Mutations in a minibinder against a bacterial four helix bundle protein

Target, a bacterial four helix bundle protein: MTENKNSKPYDLEERTAKFAENCRDFIKGLSKTISNIEYSKQLIRSSGSQAANYIEANEALSKKDFIHRIRICRKETKESCLWLRLSETNNIDISEKQKQYLQNEAIEIRKIFTSILNKSVL

Starting binder: NDDDEAEKAETIAIFRRALGETAEQIRAVANGEIDPDDEDENVLSLDSLITLFTFLQQQLPKVLAQ

Predicted complex (target, then binder):
């Protein structure tokens, strides 16, 4: 198993935090329309929340609490997908590439949370 | 007590099974036997399978230390 913290973290706590960081960087390039301002606020909230709830899951004292935290992580990641889809990049190549990357990463992170829930490890 | 030890043993067995399943998925994707881009949206990419495997490895010591 190879760890590469400089390009794509394999540690889930780092990966979820990096997703939120990349969302923060993405919104810097969006035009400041009324819609984009609101979608950006929502994206920052949901992308941060999925990371923060995973940190809480790692400190869970019961299986029930862990499962509930992971379900929140999955929900907030799914919401991040929506806010990314709704964000208007106005065909700016850099913003569009970043949007596509983040949409794919959100789907992958959601799939990871789903797999954790489905494997009944806790 | 004996109930706690039995529950711990069952939890360890579940983790070992999950690790084995995930390792096999990693091998299958890495060897080209499964293409996550051509499968349905529930199939993890190689990088995500490695992330899941790392999560499982991180959780097992917590179970063993109980």
């Amino acid at each position: 198993m190879t760890e590469n913290k400089n390009s794509k973290p394999y540690d889930l706590e780092e990966r979820t935090a990096k997703f939120a960081e990349n969302c923060r960087d993405f919104i810097k390039g969006l035009s400041k329309t009324i819609s984009n301002i609101e979608y950006s606020k929502q994206l920052i909230r949901s992308s941060g929340s999925q990371a923060a709830n995973y940190i809480e899951a790692n400190e869970a004292l019961s299986k029930k609490d862990f499962i509930h935290r992971i379900r929140i992580c999955r929900k907030e990641t799914k919401e991040s997908c929506l806010w990314l889809r709704l964000s208007e990049t106005n065909n700016i190549d850099i913003s569009e590439k970043q949007k596509q990357y983040l949409q794919n990463e959100a789907i992958e992170i959601r799939k990871i949370f789903t797999s954790i829930l489905n494997k009944s490890v806790l | 007590n004996d109930d706690d030890e039995a529950e711990k043993a069952e939890t360890i067995a579940i983790f070992r099974r999950a690790l084995g399943e995930t390792a096999e998925q990693i091998r299958a994707v890495a060897n080209g036997e499964i293409d996550p881009d051509d499968e349905d949206e529930n199939v993890l990419s190689l990088d995500s399978l490695i992330t899941l495997f790392t999560f499982l490895q991180q959780q097992l010591p917590k179970v063993l230390a109980q």

All structures and outcomes here are computed predictions, not laboratory measurements.

Trial 1. Is E41Y a downgrade from the starting binder, which serves as the template?

Prediction: Yes, a large downgrade. The binder's loop residue Glu41 makes a backbone hydrogen bond with target Lys111, and with tyrosine there the binder cannot be placed reliably. The loop may not accommodate a bulky ring.

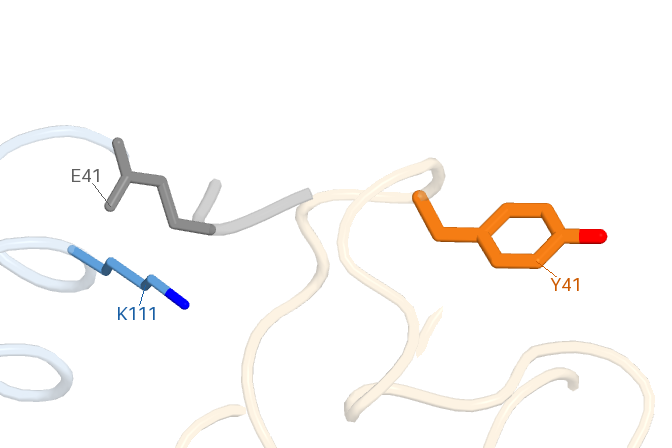
E41Y laid onto the template's pose near target Lys111, with the old side chain gray, the new one orange and the target blue. Throughout, dashed lines are the polar contacts of just the one model drawn; some don't hold up in repeat predictions, and the text doesn't count them.

Trial 2. In terms of binding, is E41W an improvement or a regression?

Prediction: A large regression. Tryptophan in the same loop position also leaves the binding arrangement uncertain. Both aromatics add bulk and remove a negative charge near target Lys111, and either change could be responsible.

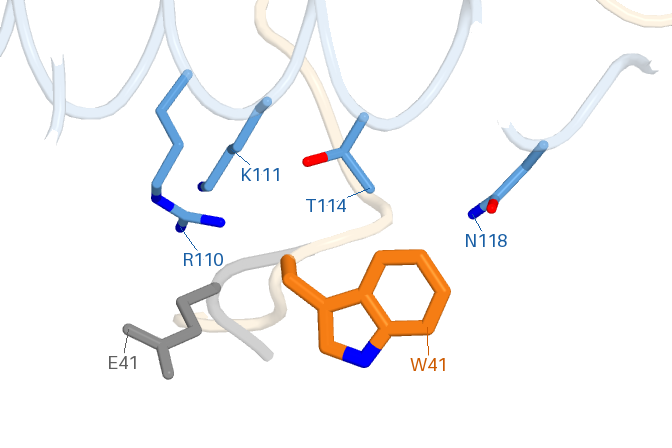
E41W laid onto the template's pose, with target Arg110, Lys111, Thr114 and Asn118.

Trial 3. After S48N, does the binder attach better than before?

Prediction: No, it attaches much less well. Ser48, in the binder's second helix, hydrogen bonds to target Arg15 and Glu108 and rests against Ile112. Asparagine keeps these partners, but its neighbours suffer: binder Leu44 leaves target Ile112, binder Ser45 loses its backbone hydrogen bond with target Glu108, and binder Asp47 stops packing against target Lys8. The larger amide probably crowds a site sized for serine.

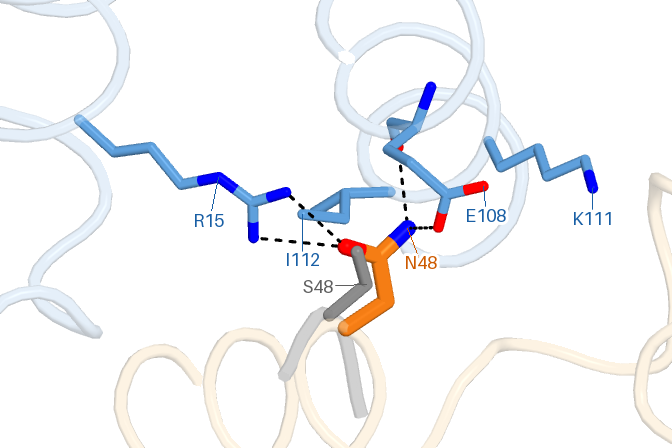
S48N with target Arg15, Glu108, Lys111 and Ile112.

Trial 4. Does the F15N+T51W variant hold on to the target more tightly?

Prediction: Seemingly not; its grip loosens greatly. In the binder's first helix, Phe15 lies against target Val121, whereas asparagine finds no lasting partner. In the second, Thr51 packs against target Tyr10, Leu12 and Ile112 and hydrogen bonds to Arg15. Tryptophan covers target Tyr10, Asp11, Leu12 and Arg15, without that bond or the Ile112 contact. The binder shifts, its first helix gaining target Lys63, Ser120 and Leu122 while its Asp47 leaves target Lys8 and Tyr10. This trial cannot divide the blame between the mutations.

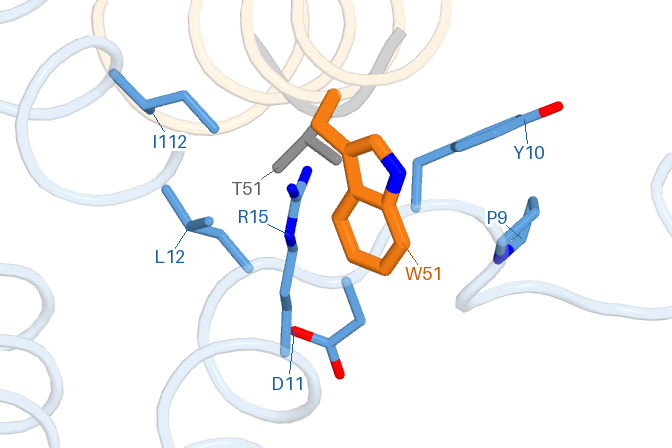
T51W with target Tyr10, Asp11, Leu12, Arg15 and Ile112.

Trial 5. In which direction, if any, does K62L move binding?

Prediction: No directional change. Lys62, in the binder's second helix, hydrogen bonds to the backbone of target Asn58, while leucine makes no persistent contact. Binder Asp47 also loses its salt bridge to target Lys8, so neither link appears essential. The template keeps Lys62.

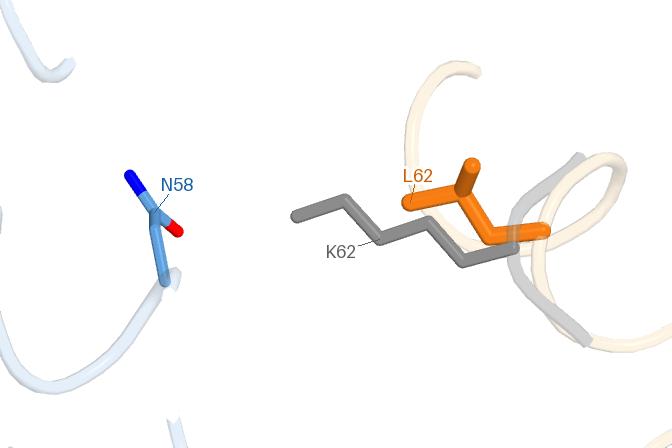
K62L with target Asn58.

Trial 6. Should E41D be considered a downgrade from the template?

Prediction: No, essentially a lateral move. Aspartate only grazes target Lys111, where glutamate has a backbone hydrogen bond, and binder Asp47 again parts from target Lys8. Set beside the aromatics, this suggests that modest size or negative charge matters more here than that bond. The template stays.

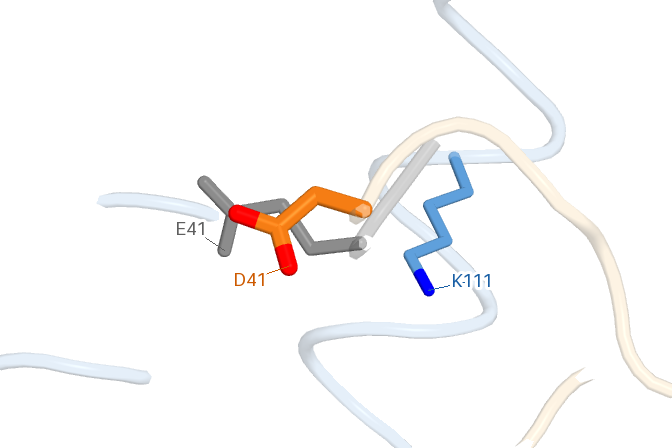
E41D with target Lys111.

Trial 7. Is T51W alone an improvement or a regression?

Prediction: A large regression. No dependable arrangement of the complex emerges, so this mutation is damaging even without F15N. Threonine's small side chain offers both a hydroxyl for target Arg15 and a methyl group for nonpolar neighbours such as target Leu12 and Ile112. An indole is probably too large for that space.

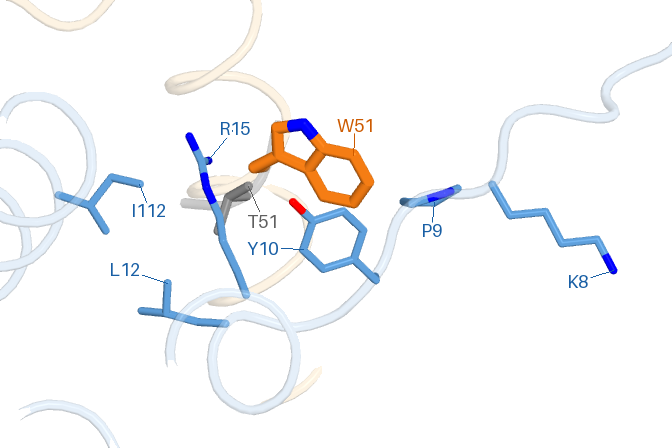
T51W with target Lys8, Pro9, Tyr10, Leu12, Arg15 and Ile112.

Trial 8. Does the binder attach better after T11M+S48K?

Prediction: No, it attaches far less well. In the template, first-helix Thr11 only brushes target Val121, while binder Ser48 bonds to target Arg15 and Glu108. The variant's position is too uncertain to read contacts from. A long, positive lysine beside target Arg15 is a plausible cause, consistent with crowding in S48N, but neither mutation is tested alone.

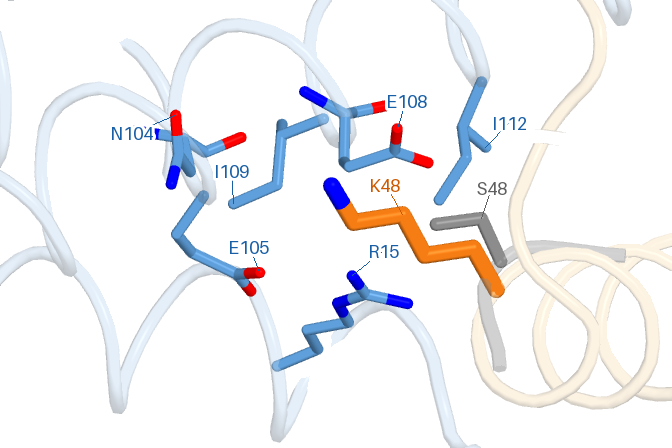
S48K laid onto the template's pose, with target residues including Arg15, Glu108 and Ile112.

Trial 9. Does E21D+D47P give a tighter hold on the target?

Prediction: Seemingly not; the grip stays similar. Shortening the binder's first-helix Glu21 reduces its salt bridge with target Lys119 to a glancing contact. Near the start of the second helix, proline gives up Asp47's salt bridge to target Lys8 and only skims target Tyr10 and Arg15. Proline is often tolerated in a helix's first turn, and both bridges look dispensable, although the mutations could offset each other. Neither is kept.

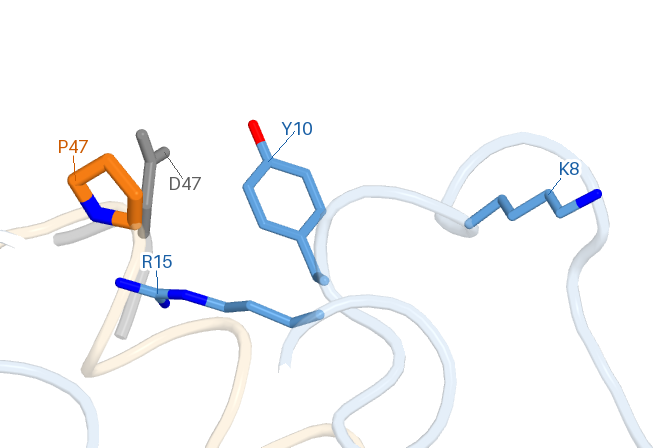
D47P with target Lys8, Tyr10 and Arg15.

Trial 10. Which way, if at all, does binding move with L52Q?

Prediction: Downward; binding deteriorates sharply. Leu52, in the binder's second helix, packs against target Ser115 and Lys119. Glutamine makes only faint contact with these and with target Ile112 and Ile116, and binder Asp47 loses target Lys8. A polar amide seems poorly suited to this largely nonpolar patch.

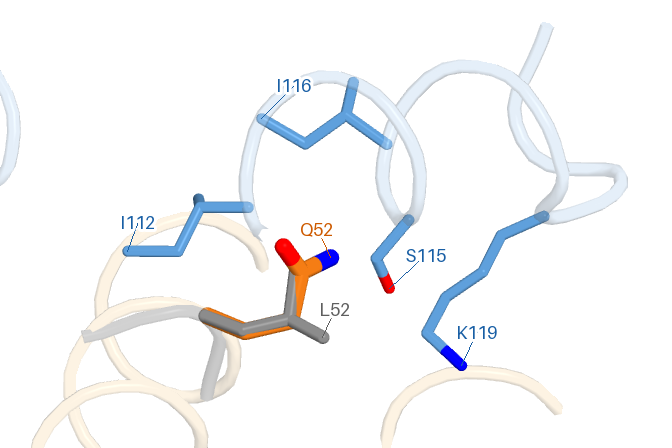
L52Q with target Ile112, Ser115, Ile116 and Lys119.

Trial 11. Does D47L count as a downgrade from the template?

Prediction: Yes, a large one. Leucine keeps binder Asp47's contact with target Tyr10, but trades the salt bridge to target Lys8 for packing against target Arg15. Other variants lose that bridge harmlessly, so its loss is an unlikely explanation. Leucine might disturb the polar network around Arg15, though the contacts do not establish this.

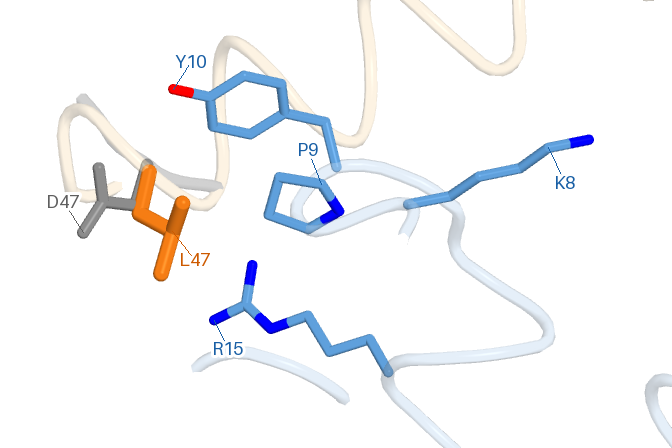
D47L with target Lys8, Pro9, Tyr10 and Arg15.

Trial 12. For binding, is L56F an improvement or a regression?

Prediction: An improvement. Leu56, in the binder's second helix, scarcely reaches target Val121, whereas phenylalanine settles against target Lys119. Binder Ile14 gains packing with target Ser120, and binder Leu52 with target Ile116, although binder Asp47 lets go of target Lys8. The ring plausibly fills space along the hydrocarbon stem of Lys119. This variant becomes the template.

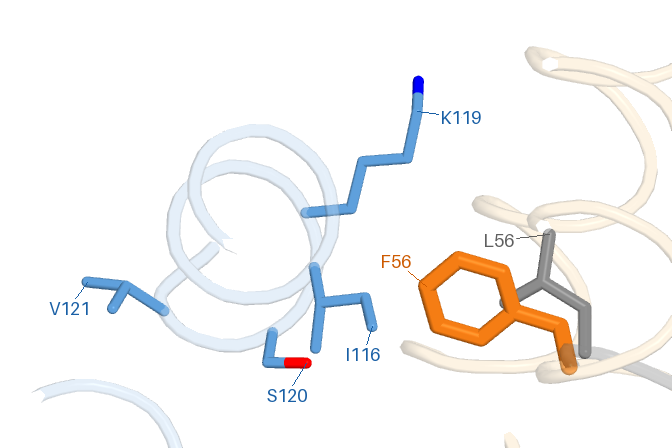
L56F with target Ile116, Lys119, Ser120 and Val121.

Trial 13. With D35Q+D38M added, does the binder attach better?

Prediction: Yes, it attaches better. Neither aspartate in the binder's loop has a steady target partner, nor does the new Gln35. Met38, however, lies against target Asn104 and Ile107 and makes a backbone hydrogen bond with Lys111. Binder Asp37 and Asp40 gain backbone bonds with that same lysine, and binder Glu41 forms a salt bridge with target Arg110, while binder Gln59 loses a hydrogen bond to target Asn58. Methionine may anchor the loop, but its share is not isolated. Both mutations enter the template.

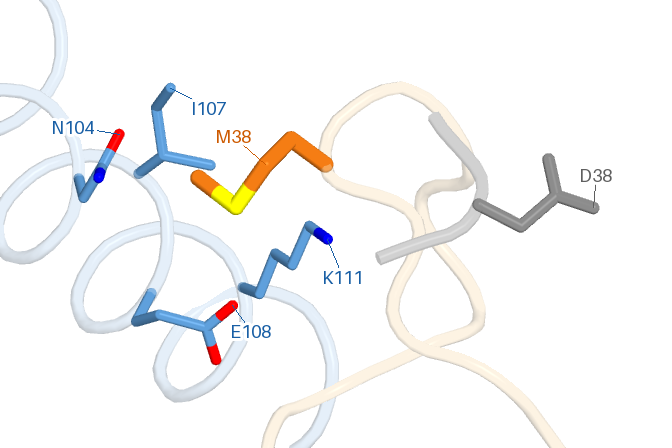
D38M, with the old binder laid onto the new pose, beside target Asn104, Ile107, Glu108 and Lys111.

Trial 14. Does the Q25E variant hold the target more tightly?

Prediction: Seemingly not; its grip is much the same. Binder Gln25 hardly meets target Lys119, while glutamate forms a salt bridge with it, and binder Arg17 gains a hydrogen bond to its backbone. The cost of shedding water may cancel the benefit of the charge pair. The template keeps Gln25.

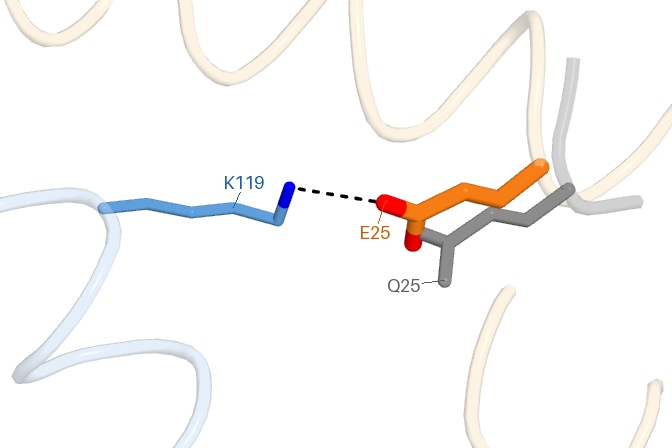
Q25E with target Lys119.

Trial 15. What is the direction of any change in binding with F53Y?

Prediction: No directional change. Neither ring at this position in the binder's second helix steadily touches the target, so the added hydroxyl presumably has little to offer. Binder Thr54 loses its packing against target Tyr10 at no evident cost. The template is unchanged.

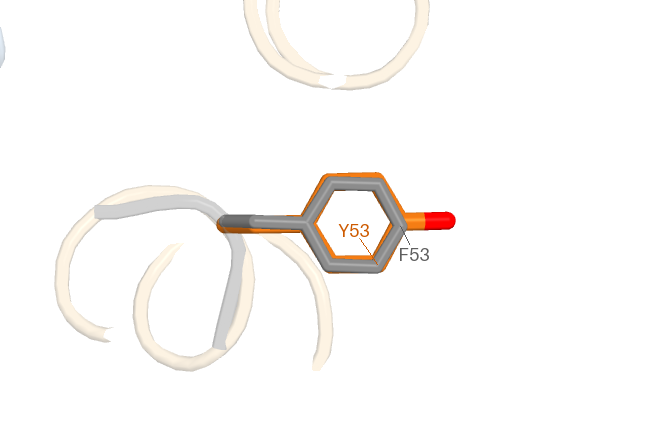
F53Y, with no target residue near enough to be drawn.

Trial 16. Should P61A be considered a downgrade from the template?

Prediction: No, an upgrade. Neither proline nor alanine here has a lasting target contact, and binder Thr54 loses target Tyr10, so the contacts do not explain the gain. Proline within a helix interrupts backbone hydrogen bonding, and alanine may steady the binder's second helix. The mutation is kept.

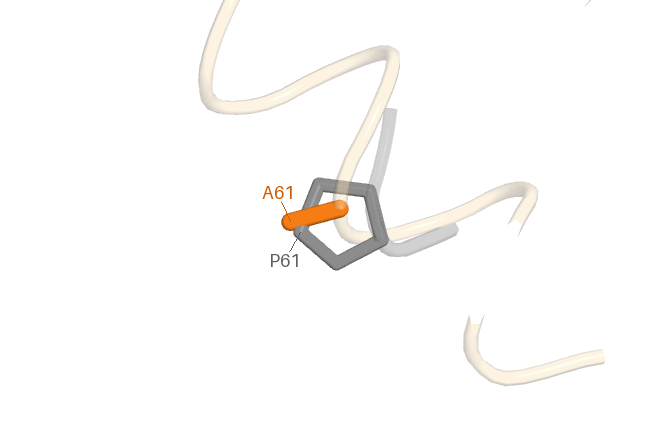
P61A, with no target residue near enough to be drawn.

The best design overall carries D35Q+D38M+L56F+P61A and is predicted to bind far better than the start, with a confidently modelled interface.

Its sequence: NDDDEAEKAETIAIFRRALGETAEQIRAVANGEIQPDMEDENVLSLDSLITLFTFFQQQLAKVLAQ

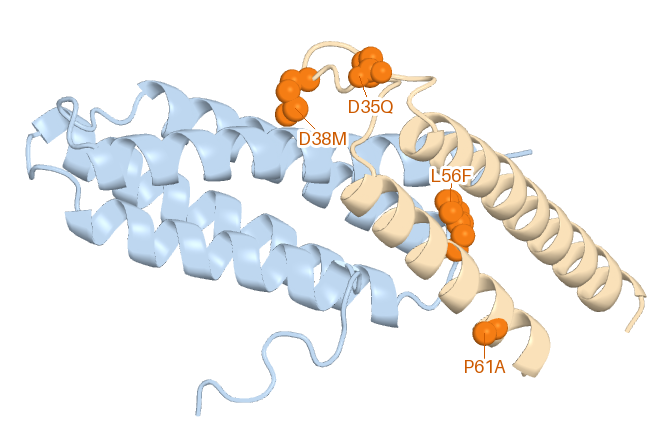
The whole final complex, with the target pale blue, the binder pale orange and the side chains that differ from the start as orange spheres.

Against this target, the predictions favor small hydroxyl side chains at binder positions 48 and 51, which together bond to target Arg15 and Glu108 and fit against Ile112. Further along the helix they favor nonpolar residues: Leu52 against target Ser115 and Ile116, and Phe56 against target Lys119. Binder Phe55 meets target Tyr54, Phe66 and Ile116, and binder Ile14, Arg17 and Ala18 cover target Lys119 to Leu122, though these positions are untested.

In the binder's loop, the predictions favor backbone hydrogen bonds around target Lys111, an acidic residue at 41, and Met38 (tested only with Gln35) against target Asn104 and Ile107. Away from the interface they prefer alanine to proline at binder position 61. Salt bridges to target Lys8 or Lys119 appear to matter little. The binder changes they disfavor are aromatics at 41, leucine at 47, larger side chains at 48, tryptophan at 51 and polar glutamine at 52.